# Fitting a minibinder to the strands and loops of a DUF35 protein

A proline sits in one loop of the target, a DUF35 domain-containing protein, with its rigid, nonpolar ring flanked by an alanine and a glycine. That loop and a group of strands frame the site for a helical minibinder of 71 residues. The structures and binding effects described here were all predicted by computer, and none was measured.

Target sequence: MTKQIPLVDYLVLDDGDPHLMARECTHCGARFFDRRNACANCFATEFTTVPVPTEGTVRTFTIVTFAAPGIPTPFIASVVDCDGTQVRANLINIDPDPEHVHDGMKVRLATYAIGTDAQGTEAIGFGFEPAT

Starting binder: SFYRMIQLFAEVVGYMNEEEAYRFLNAAREFTKEEFKEEFRELVEMGGNDLSEERFQHLFDMFWDFVKAQQ

Folding the sequences together gives this model.
């Protein structure tokens, strides 16, 4: 059985039901994915962890054609609005050209294996794919 | 430490996300030490990070050890 780990700690691999967990400021409701000591919006220090809806809409995107060695191009960098939570992620399983991608496009979270480490463990990343 | 090394690399470079950092570091398995040092310096410079040479060398040694451990 191949071991799998999420590349980022806010990606939960839930046996066929993967999702993201956001850190939500208890004071103002702002959401973040990174670890932080204080809310960037209101500076309060208390957070809860909440699941993010896996369906969303593309708020904006850019087709990226230049990247460091090892990073395949072109790819689609995007911000996806998941019911009020903004998620920066690539769009995947779609041709990276303007005829296939548009603002307002409906998408859903998808995971994929990025690579395998020396111990045979797969690193799992995520992106968003067309919902229809 | 796997997550921590990827996260730290992305943070040091400043404009890479964690997937980009992973893919670059994985591709670096095919680099010589000298090639990795040159690429890492270019990436740091493009990100605008103002690292002393001492700090740069320390981070380089740490990331190179990480790359070798993945082989």
């Amino acid at each position: 059985m191949t071991k799998q780990i999420p590349l980022v700690d806010y990606l939960v691999l839930d046996d066929g039901d993967p999702h993201l967990m956001a850190r939500e400021c208890t004071h103002c409701g702002a959401r973040f994915f990174d670890r932080r000591n204080a809310c960037a919006n209101c500076f309060a220090t208390e957070f809860t962890t909440v699941p993010v809806p896996t369906e969303g809409t593309v708020r904006t995107f850019t087709i990226v054609t230049f990247a460091a060695p090892g990073i395949p191009t072109p790819f689609i960098a995007s911000v996806v609005d998941c019911d009020g939570t903004q998620v920066r992620a690539n769009l995947i399983n779609i041709d990276p050209d303007p005829e296939h991608v548009h603002d307002g496009m409906k998408v859903r979270l998808a995971t994929y294996a990025i690579g395998t480490d020396a111990q045979g463990t797969e690193a799992i990343g995520f992106g968003f794919e067309p919902a229809t | 430490s796997f997550y921590r090394m990827i996260q730290l690399f992305a943070e040091v470079v400043g404009y890479m996300n964690e997937e980009e950092a992973y893919r670059f570091l994985n591709a670096a398995r095919e680099f010589t030490k000298e090639e990795f040092k040159e690429e890492f310096r270019e990436l740091v410079e493009m990100g605008g990070n103002d690292l002393s040479e001492e700090r740069f060398q320390h981070l380089f040694d740490m990331f190179w050890d990480f790359v070798k451990a993945q082989q």

At the start, the binder's first helix rested against target Ile5, Leu7 and Ala123. Its second helix reached from the target's strand residues Tyr112 and Ile114 to the loop carrying that proline, Pro69. Each candidate was made from the best design so far, the current lead, and compared with it. All mutations were in the binder.

## The second helix and the target's strands

The first candidate carried tyrosine in place of Glu19, arginine in place of Tyr22 and glutamine in place of Arg23. The modelled interaction got much weaker, and the starting design stayed. In the original second helix, Glu19 had hydrogen-bonded to target Tyr112, Tyr22 had covered target Leu7, Ile114, Gly115 and Ala123, and Arg23 had met target Ile71, Pro72 and Ile114. The candidate could not be placed reliably. Removing a hydrogen bond and bringing charge to a nonpolar patch were both plausible causes.

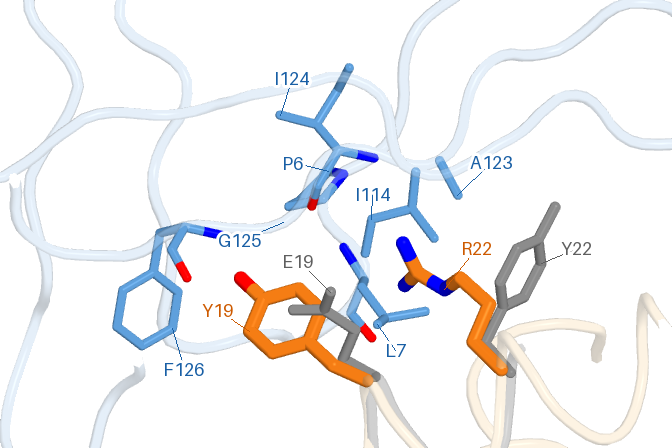
Arginine in place of Tyr22 and tyrosine in place of Glu19 are overlaid on the earlier pose, with old side chains gray, new ones orange and target residues, including Leu7 and Ile114, blue. The close-ups each come from a single predicted structure, whose polar contacts are dashed; the text follows the consensus of the predictions, so the two can differ.

Phenylalanine in place of both Tyr3 and Tyr22 left predicted binding about the same, and neither mutation was kept. Each removed a hydroxyl and preserved the ring. On the first helix, position 3 added target Ile5 to its contact with Leu7, and binder Phe2 reached target Asp117. Position 22 held on to target Ile114 and Gly115 but lost Leu7 and Ala123, so gains and losses may have cancelled.

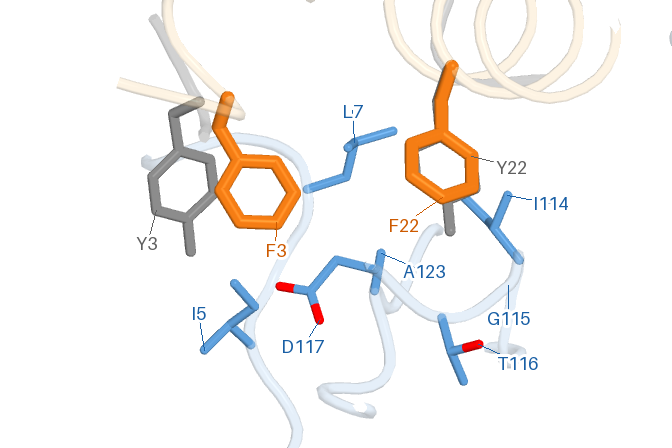
Phenylalanine in place of Tyr3 and Tyr22 is shown with target Ile5, Leu7, Ile114 and Gly115.

Next came phenylalanine in place of Tyr3, arginine in place of Gln7, proline in place of Glu18 and glutamine in place of Glu20. This set was predicted to boost binding and became the current lead. Phe3 now touched target Ile5, Asp117 and Ala123 as well as Leu7. Where Gln7 had only grazed target Asp9, the longer Arg7 hydrogen-bonded to the backbone of target Leu7 and lay against Val8.

Pro18 preserved contact with target Leu7 and Val8, and Gln20 with target Ile71, so two negative charges left nonpolar surroundings, which may have helped. Binder Phe24 also gained target Ala68, while binder Arg23 loosened from target Ile71 and Ile114. No single mutation could be credited.

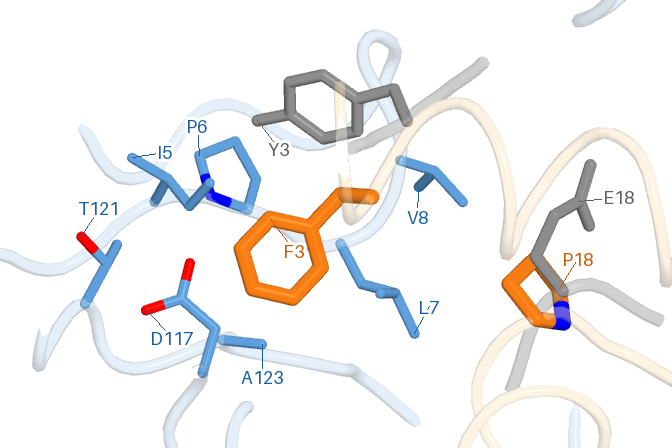
Phenylalanine in place of Tyr3 and proline in place of Glu18 appear with target Ile5, Leu7, Val8 and Asp117.

## Around the proline loop

With tyrosine in place of Arg23 and glutamine in place of Arg29, the design was more likely to bind, by the model, and both were carried forward. Arg23 had been skimming the target loop, whereas Tyr23 settled on its Ile71 and Pro72. Aromatic rings often pair well with proline and branched nonpolar side chains. Position 29, farther along the second helix, made no lasting contact in either form, so the tyrosine seemed the likelier contributor.

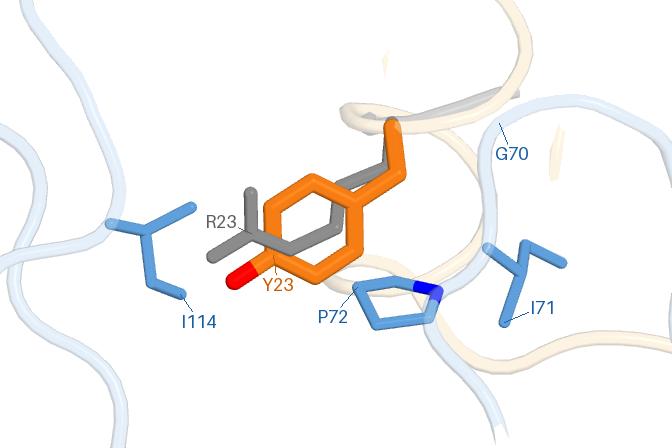
Tyrosine in place of Arg23 is drawn with target Gly70, Ile71, Pro72 and Ile114.

Leucine in place of Phe31, together with glutamine in place of Glu39, made a poorer predicted binder, which was set aside. Phe31, in a binder loop, had leaned on target Pro69, and the smaller leucine did not sustain that contact. Position 39, on the third helix, still met Pro69 as glutamine. Losing the ring was a plausible cost, although losing the charge may also have mattered.

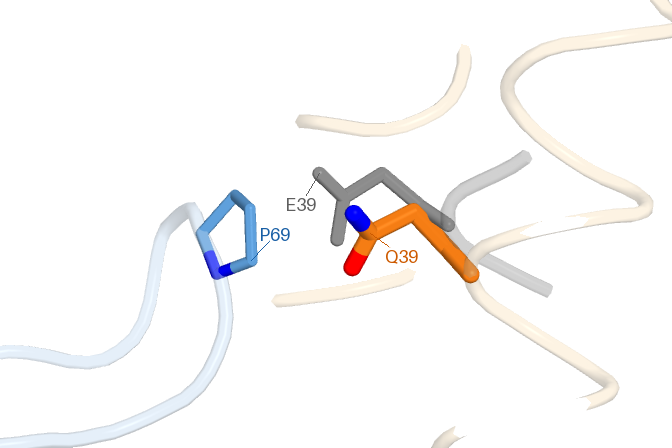
Glutamine in place of Glu39 is shown beside target Pro69.

Another candidate combined asparagine in place of Glu19 with arginine in place of Glu39. It was expected to reduce affinity sharply and was dropped. No trustworthy pose emerged, leaving only the old contacts as clues. The shorter, neutral asparagine may have failed to reproduce Glu19's hydrogen bond to target Tyr112, while arginine reversed the charge beside target Pro69.

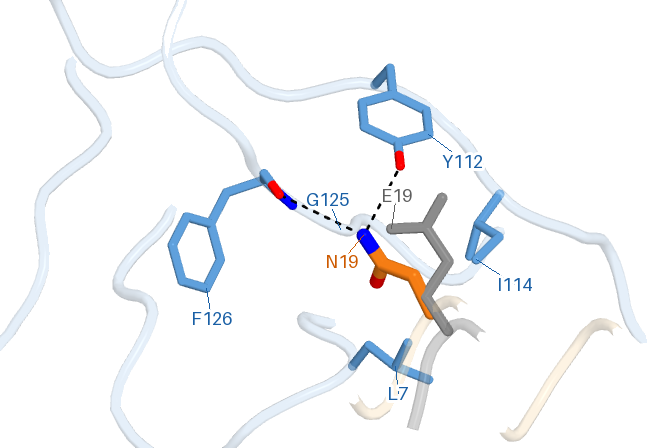
Asparagine in place of Glu19 appears with target Leu7, Tyr112 and Ile114.

Tyrosine in place of Gln20 and valine in place of Ala27 were predicted to diminish binding greatly, so the current lead stood. Tyr20 kept target Ile71, added Phe75 and hydrogen-bonded to Asn90. Val27 pressed on target Pro69 and Gly70, which alanine had hardly reached. These richer contacts along the second helix did not explain the result.

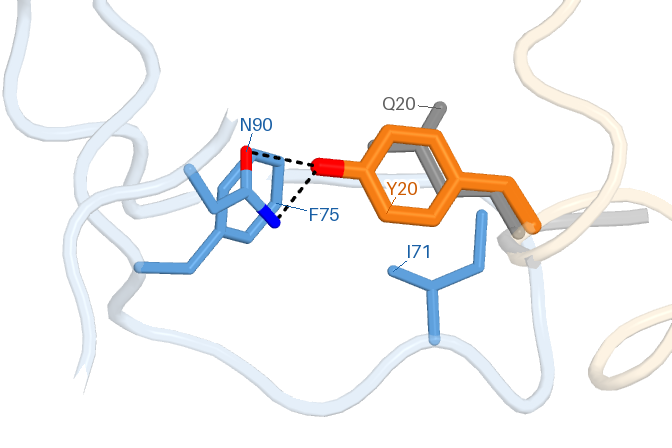
Tyrosine in place of Gln20 is drawn with target Ile71, Phe75 and Asn90.

The next candidate had leucine in place of both Phe3 and Tyr22, tyrosine in place of Ala27 and phenylalanine in place of Glu39. It was a far poorer predicted binder and went no further. Leu3 retained target Ile5 but lost Leu7, Asp117 and Ala123, and Leu22 retained target Ile114 but lost Gly115. Binder Phe2 also left target Asp117.

The new rings at 27 and 39 both met target Pro69, and binder Arg7 gained a hydrogen bond to the backbone of target Pro6. Leucine may have covered the strands less well than a flat ring, though the added bulk near the loop could have shared the blame.

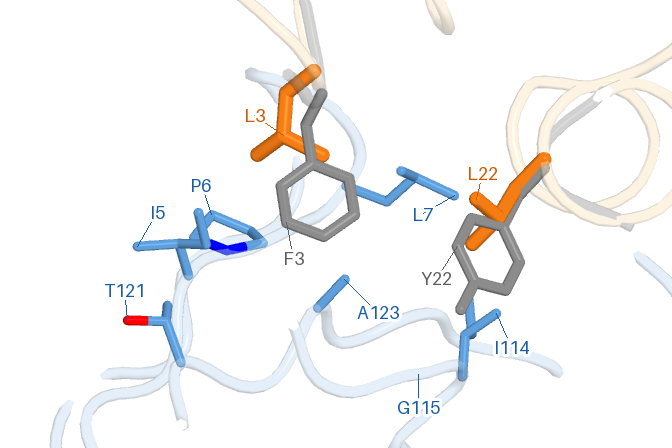
Leucine in place of Phe3 and Tyr22 is shown with target Ile5, Leu7, Ile114 and Ala123.

## The flanks of the loop

Valine in place of both Ile6 and Leu43, with arginine in place of Met46, was expected to enhance affinity, and this became the current lead. Position 6 had no persistent contact just before or after the mutation. On the third helix, position 43 still only brushed target Ala68, while Arg46 came lightly against target Phe66, Ala67 and Ala68, where methionine had made no stable contact. Arginine's reach may have helped, but such faint contacts explained little.

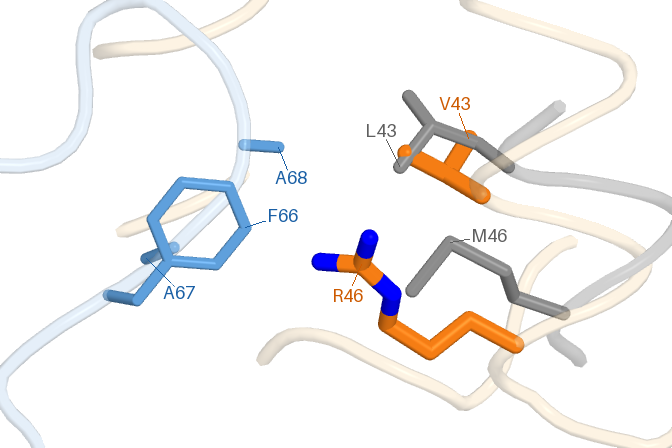
Arginine in place of Met46 and valine in place of Leu43 appear with target Phe66, Ala67 and Ala68.

Then came tryptophan in place of Tyr15, alanine in place of Gln20, and arginine in place of both Tyr23 and Glu39. The modelled interaction became far weaker, and the set was discarded. Position 15, in a binder loop, remained marginal, and Ala20 still touched target Ile71. Arg23, however, kept target Pro72 without Ile71, and Arg39 scarcely reached target Pro69. Thinner coverage of the loop was a reasonable reading, consistent with the earlier predicted gain when Tyr23 arrived.

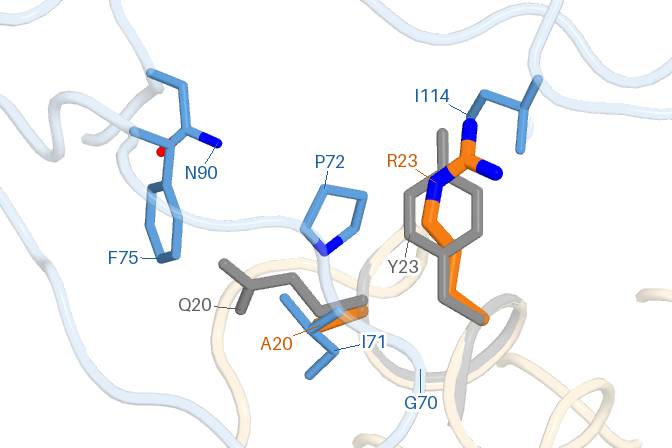
Arginine in place of Tyr23 and alanine in place of Gln20 are drawn with target Ile71, Pro72 and Phe75.

Aspartate in place of Gln20 and glutamine in place of Glu39 left the design much less likely to bind, by the model, and were not retained. Both positions kept their target partners, Ile71 and Pro69 respectively. Elsewhere, binder Glu19 gained target Leu7 but lost its hydrogen bond and packing with Tyr112, and binder Phe2 lost target Asp117. A short acidic neighbour may have unsettled Glu19. Charge alone seemed an incomplete explanation, since the starting design had made that bond with glutamate at 20.

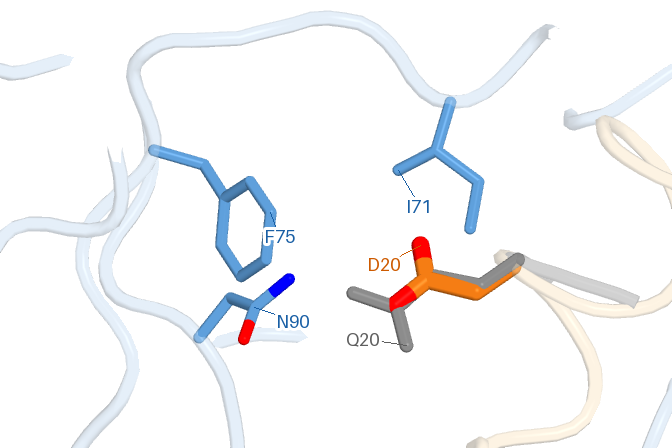
Aspartate in place of Gln20 is shown with target Ile71, Phe75 and Asn90.

A candidate with histidine in place of both Gln20 and Tyr23, plus glutamate in place of Phe24, was predicted to bind far more weakly. The current lead stayed. The original trio had covered target Ala68, Pro69, Ile71 and Pro72, and the new design had no dependable placement. Polar and charged side chains probably suited this nonpolar stretch poorly.

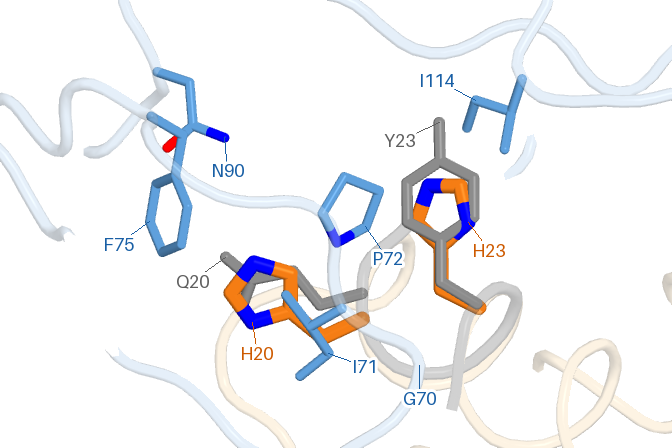
Histidine in place of Gln20 and Tyr23 appears with target Gly70, Ile71 and Pro72.

## The strand contacts and the binder's periphery

Leucine in place of Phe3 and arginine in place of Tyr22 were expected to reduce affinity severely, and both were dropped. Phe3 had been nestled among target Ile5, Leu7, Thr116, Asp117 and Ala123, with Tyr22 over target Ile114 and Gly115. The new pose was too uncertain to read. Each mutation had appeared in an earlier large predicted loss, suggesting that these rings mattered, though neither was tested alone.

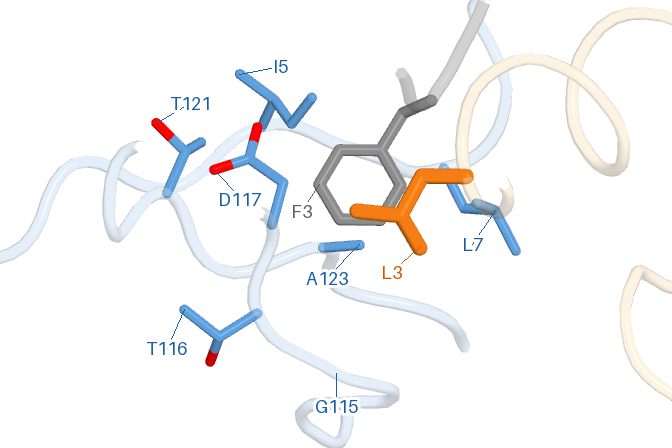
Leucine in place of Phe3 is drawn with target Ile5, Leu7, Asp117 and Ala123.

Leucine in place of Val44 and arginine in place of Glu45 gave a better predicted binder, which took over as the current lead. Neither third-helix position held a contact with the target before or after, so the interface offered no explanation. Leucine generally favors helices more than valine does, and the overall charge became less negative, making an indirect effect possible.

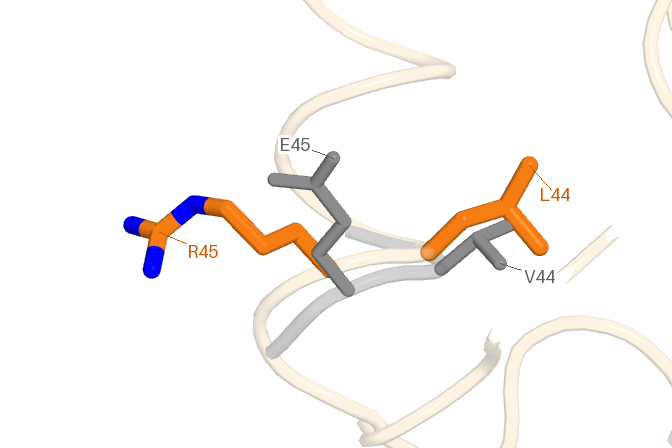
Leucine in place of Val44 and arginine in place of Glu45 are shown with no target residue near enough to draw.

With histidine in place of Phe2 and leucine in place of Val43, the modelled interaction got weaker, and the pair was set aside. His2 still lay against target Asp117, and position 43 still grazed target Ala68. Binder Phe3 even gained target Thr121, and binder Tyr23 gained target Ile114. The contacts did not account for the decline.

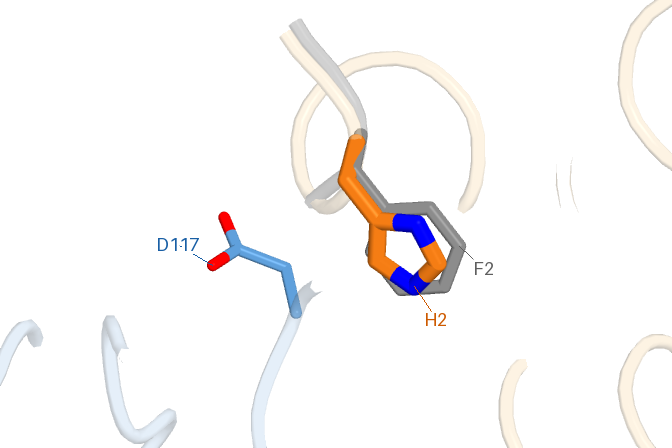
Histidine in place of Phe2 appears beside target Asp117.

Phenylalanine in place of Tyr22 and alanine in place of Phe60 were predicted to diminish binding, leaving the current lead unchanged. Phe22 preserved the contacts with target Ile114 and Gly115, and binder Tyr23 also reached Ile114. Position 60, on the fourth helix, had no stable target contact either way. Because Phe22 had earlier been part of a neutral pair, suspicion fell on Ala60, which may have weakened the binder's own packing.

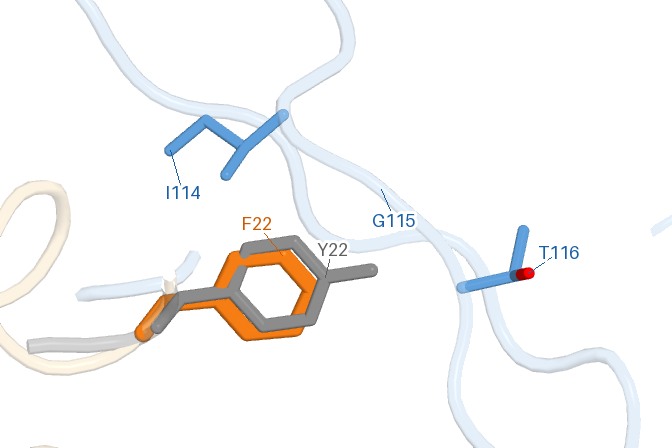
Phenylalanine in place of Tyr22 is drawn with target Ile114, Gly115 and Thr116.

## The whole interface

The best design overall was the candidate that introduced Leu44 and Arg45. It also inherited Phe3, Val6, Arg7, Pro18, Gln20, Tyr23, Gln29, Val43 and Arg46. It was a far better predicted binder than the start, with a confidently modelled interface.

Final binder: SFFRMVRLFAEVVGYMNPEQAYYFLNAAQEFTKEEFKEEFREVLRRGGNDLSEERFQHLFDMFWDFVKAQQ

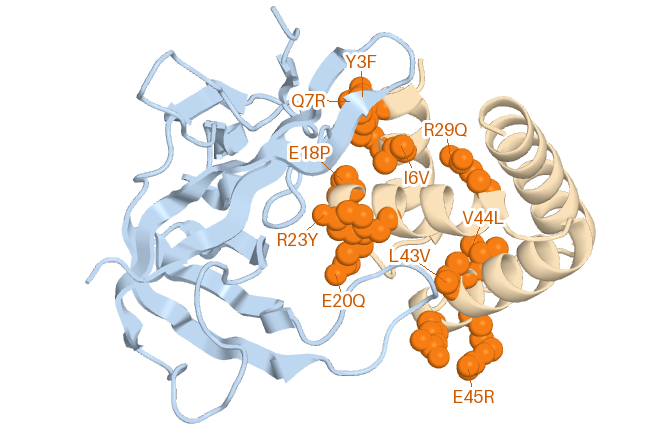
The final complex is shown with the target pale blue, the binder pale orange and side chains that differ from the start as orange spheres.

On the target's strands, the predictions favored aromatic rings: binder Phe2 against Asp117, Phe3 among Ile5, Thr116, Asp117 and Ala123, and Tyr22 over Ile114 and Gly115. They favored hydrogen bonds from binder Glu19 to target Tyr112 and from binder Arg7 to the backbone of target Leu7, with an uncharged Pro18 against target Leu7 and Val8.

Along the target's loop, they favored binder Tyr23 on Ile71 and Pro72, Phe24 and Phe31 around Pro69, and a neutral Gln20 beside Ile71. From the third helix, Glu39 met target Pro69 and Arg46 rested on target Phe66.

The predictions argued against leucine at binder positions 3, 22 or 31, charged replacements for the rings at 22 to 24, extra bulk at 20 or 27, and giving up Glu19 or Glu39. Since every mutation came with others, these preferences remained inferences from combinations.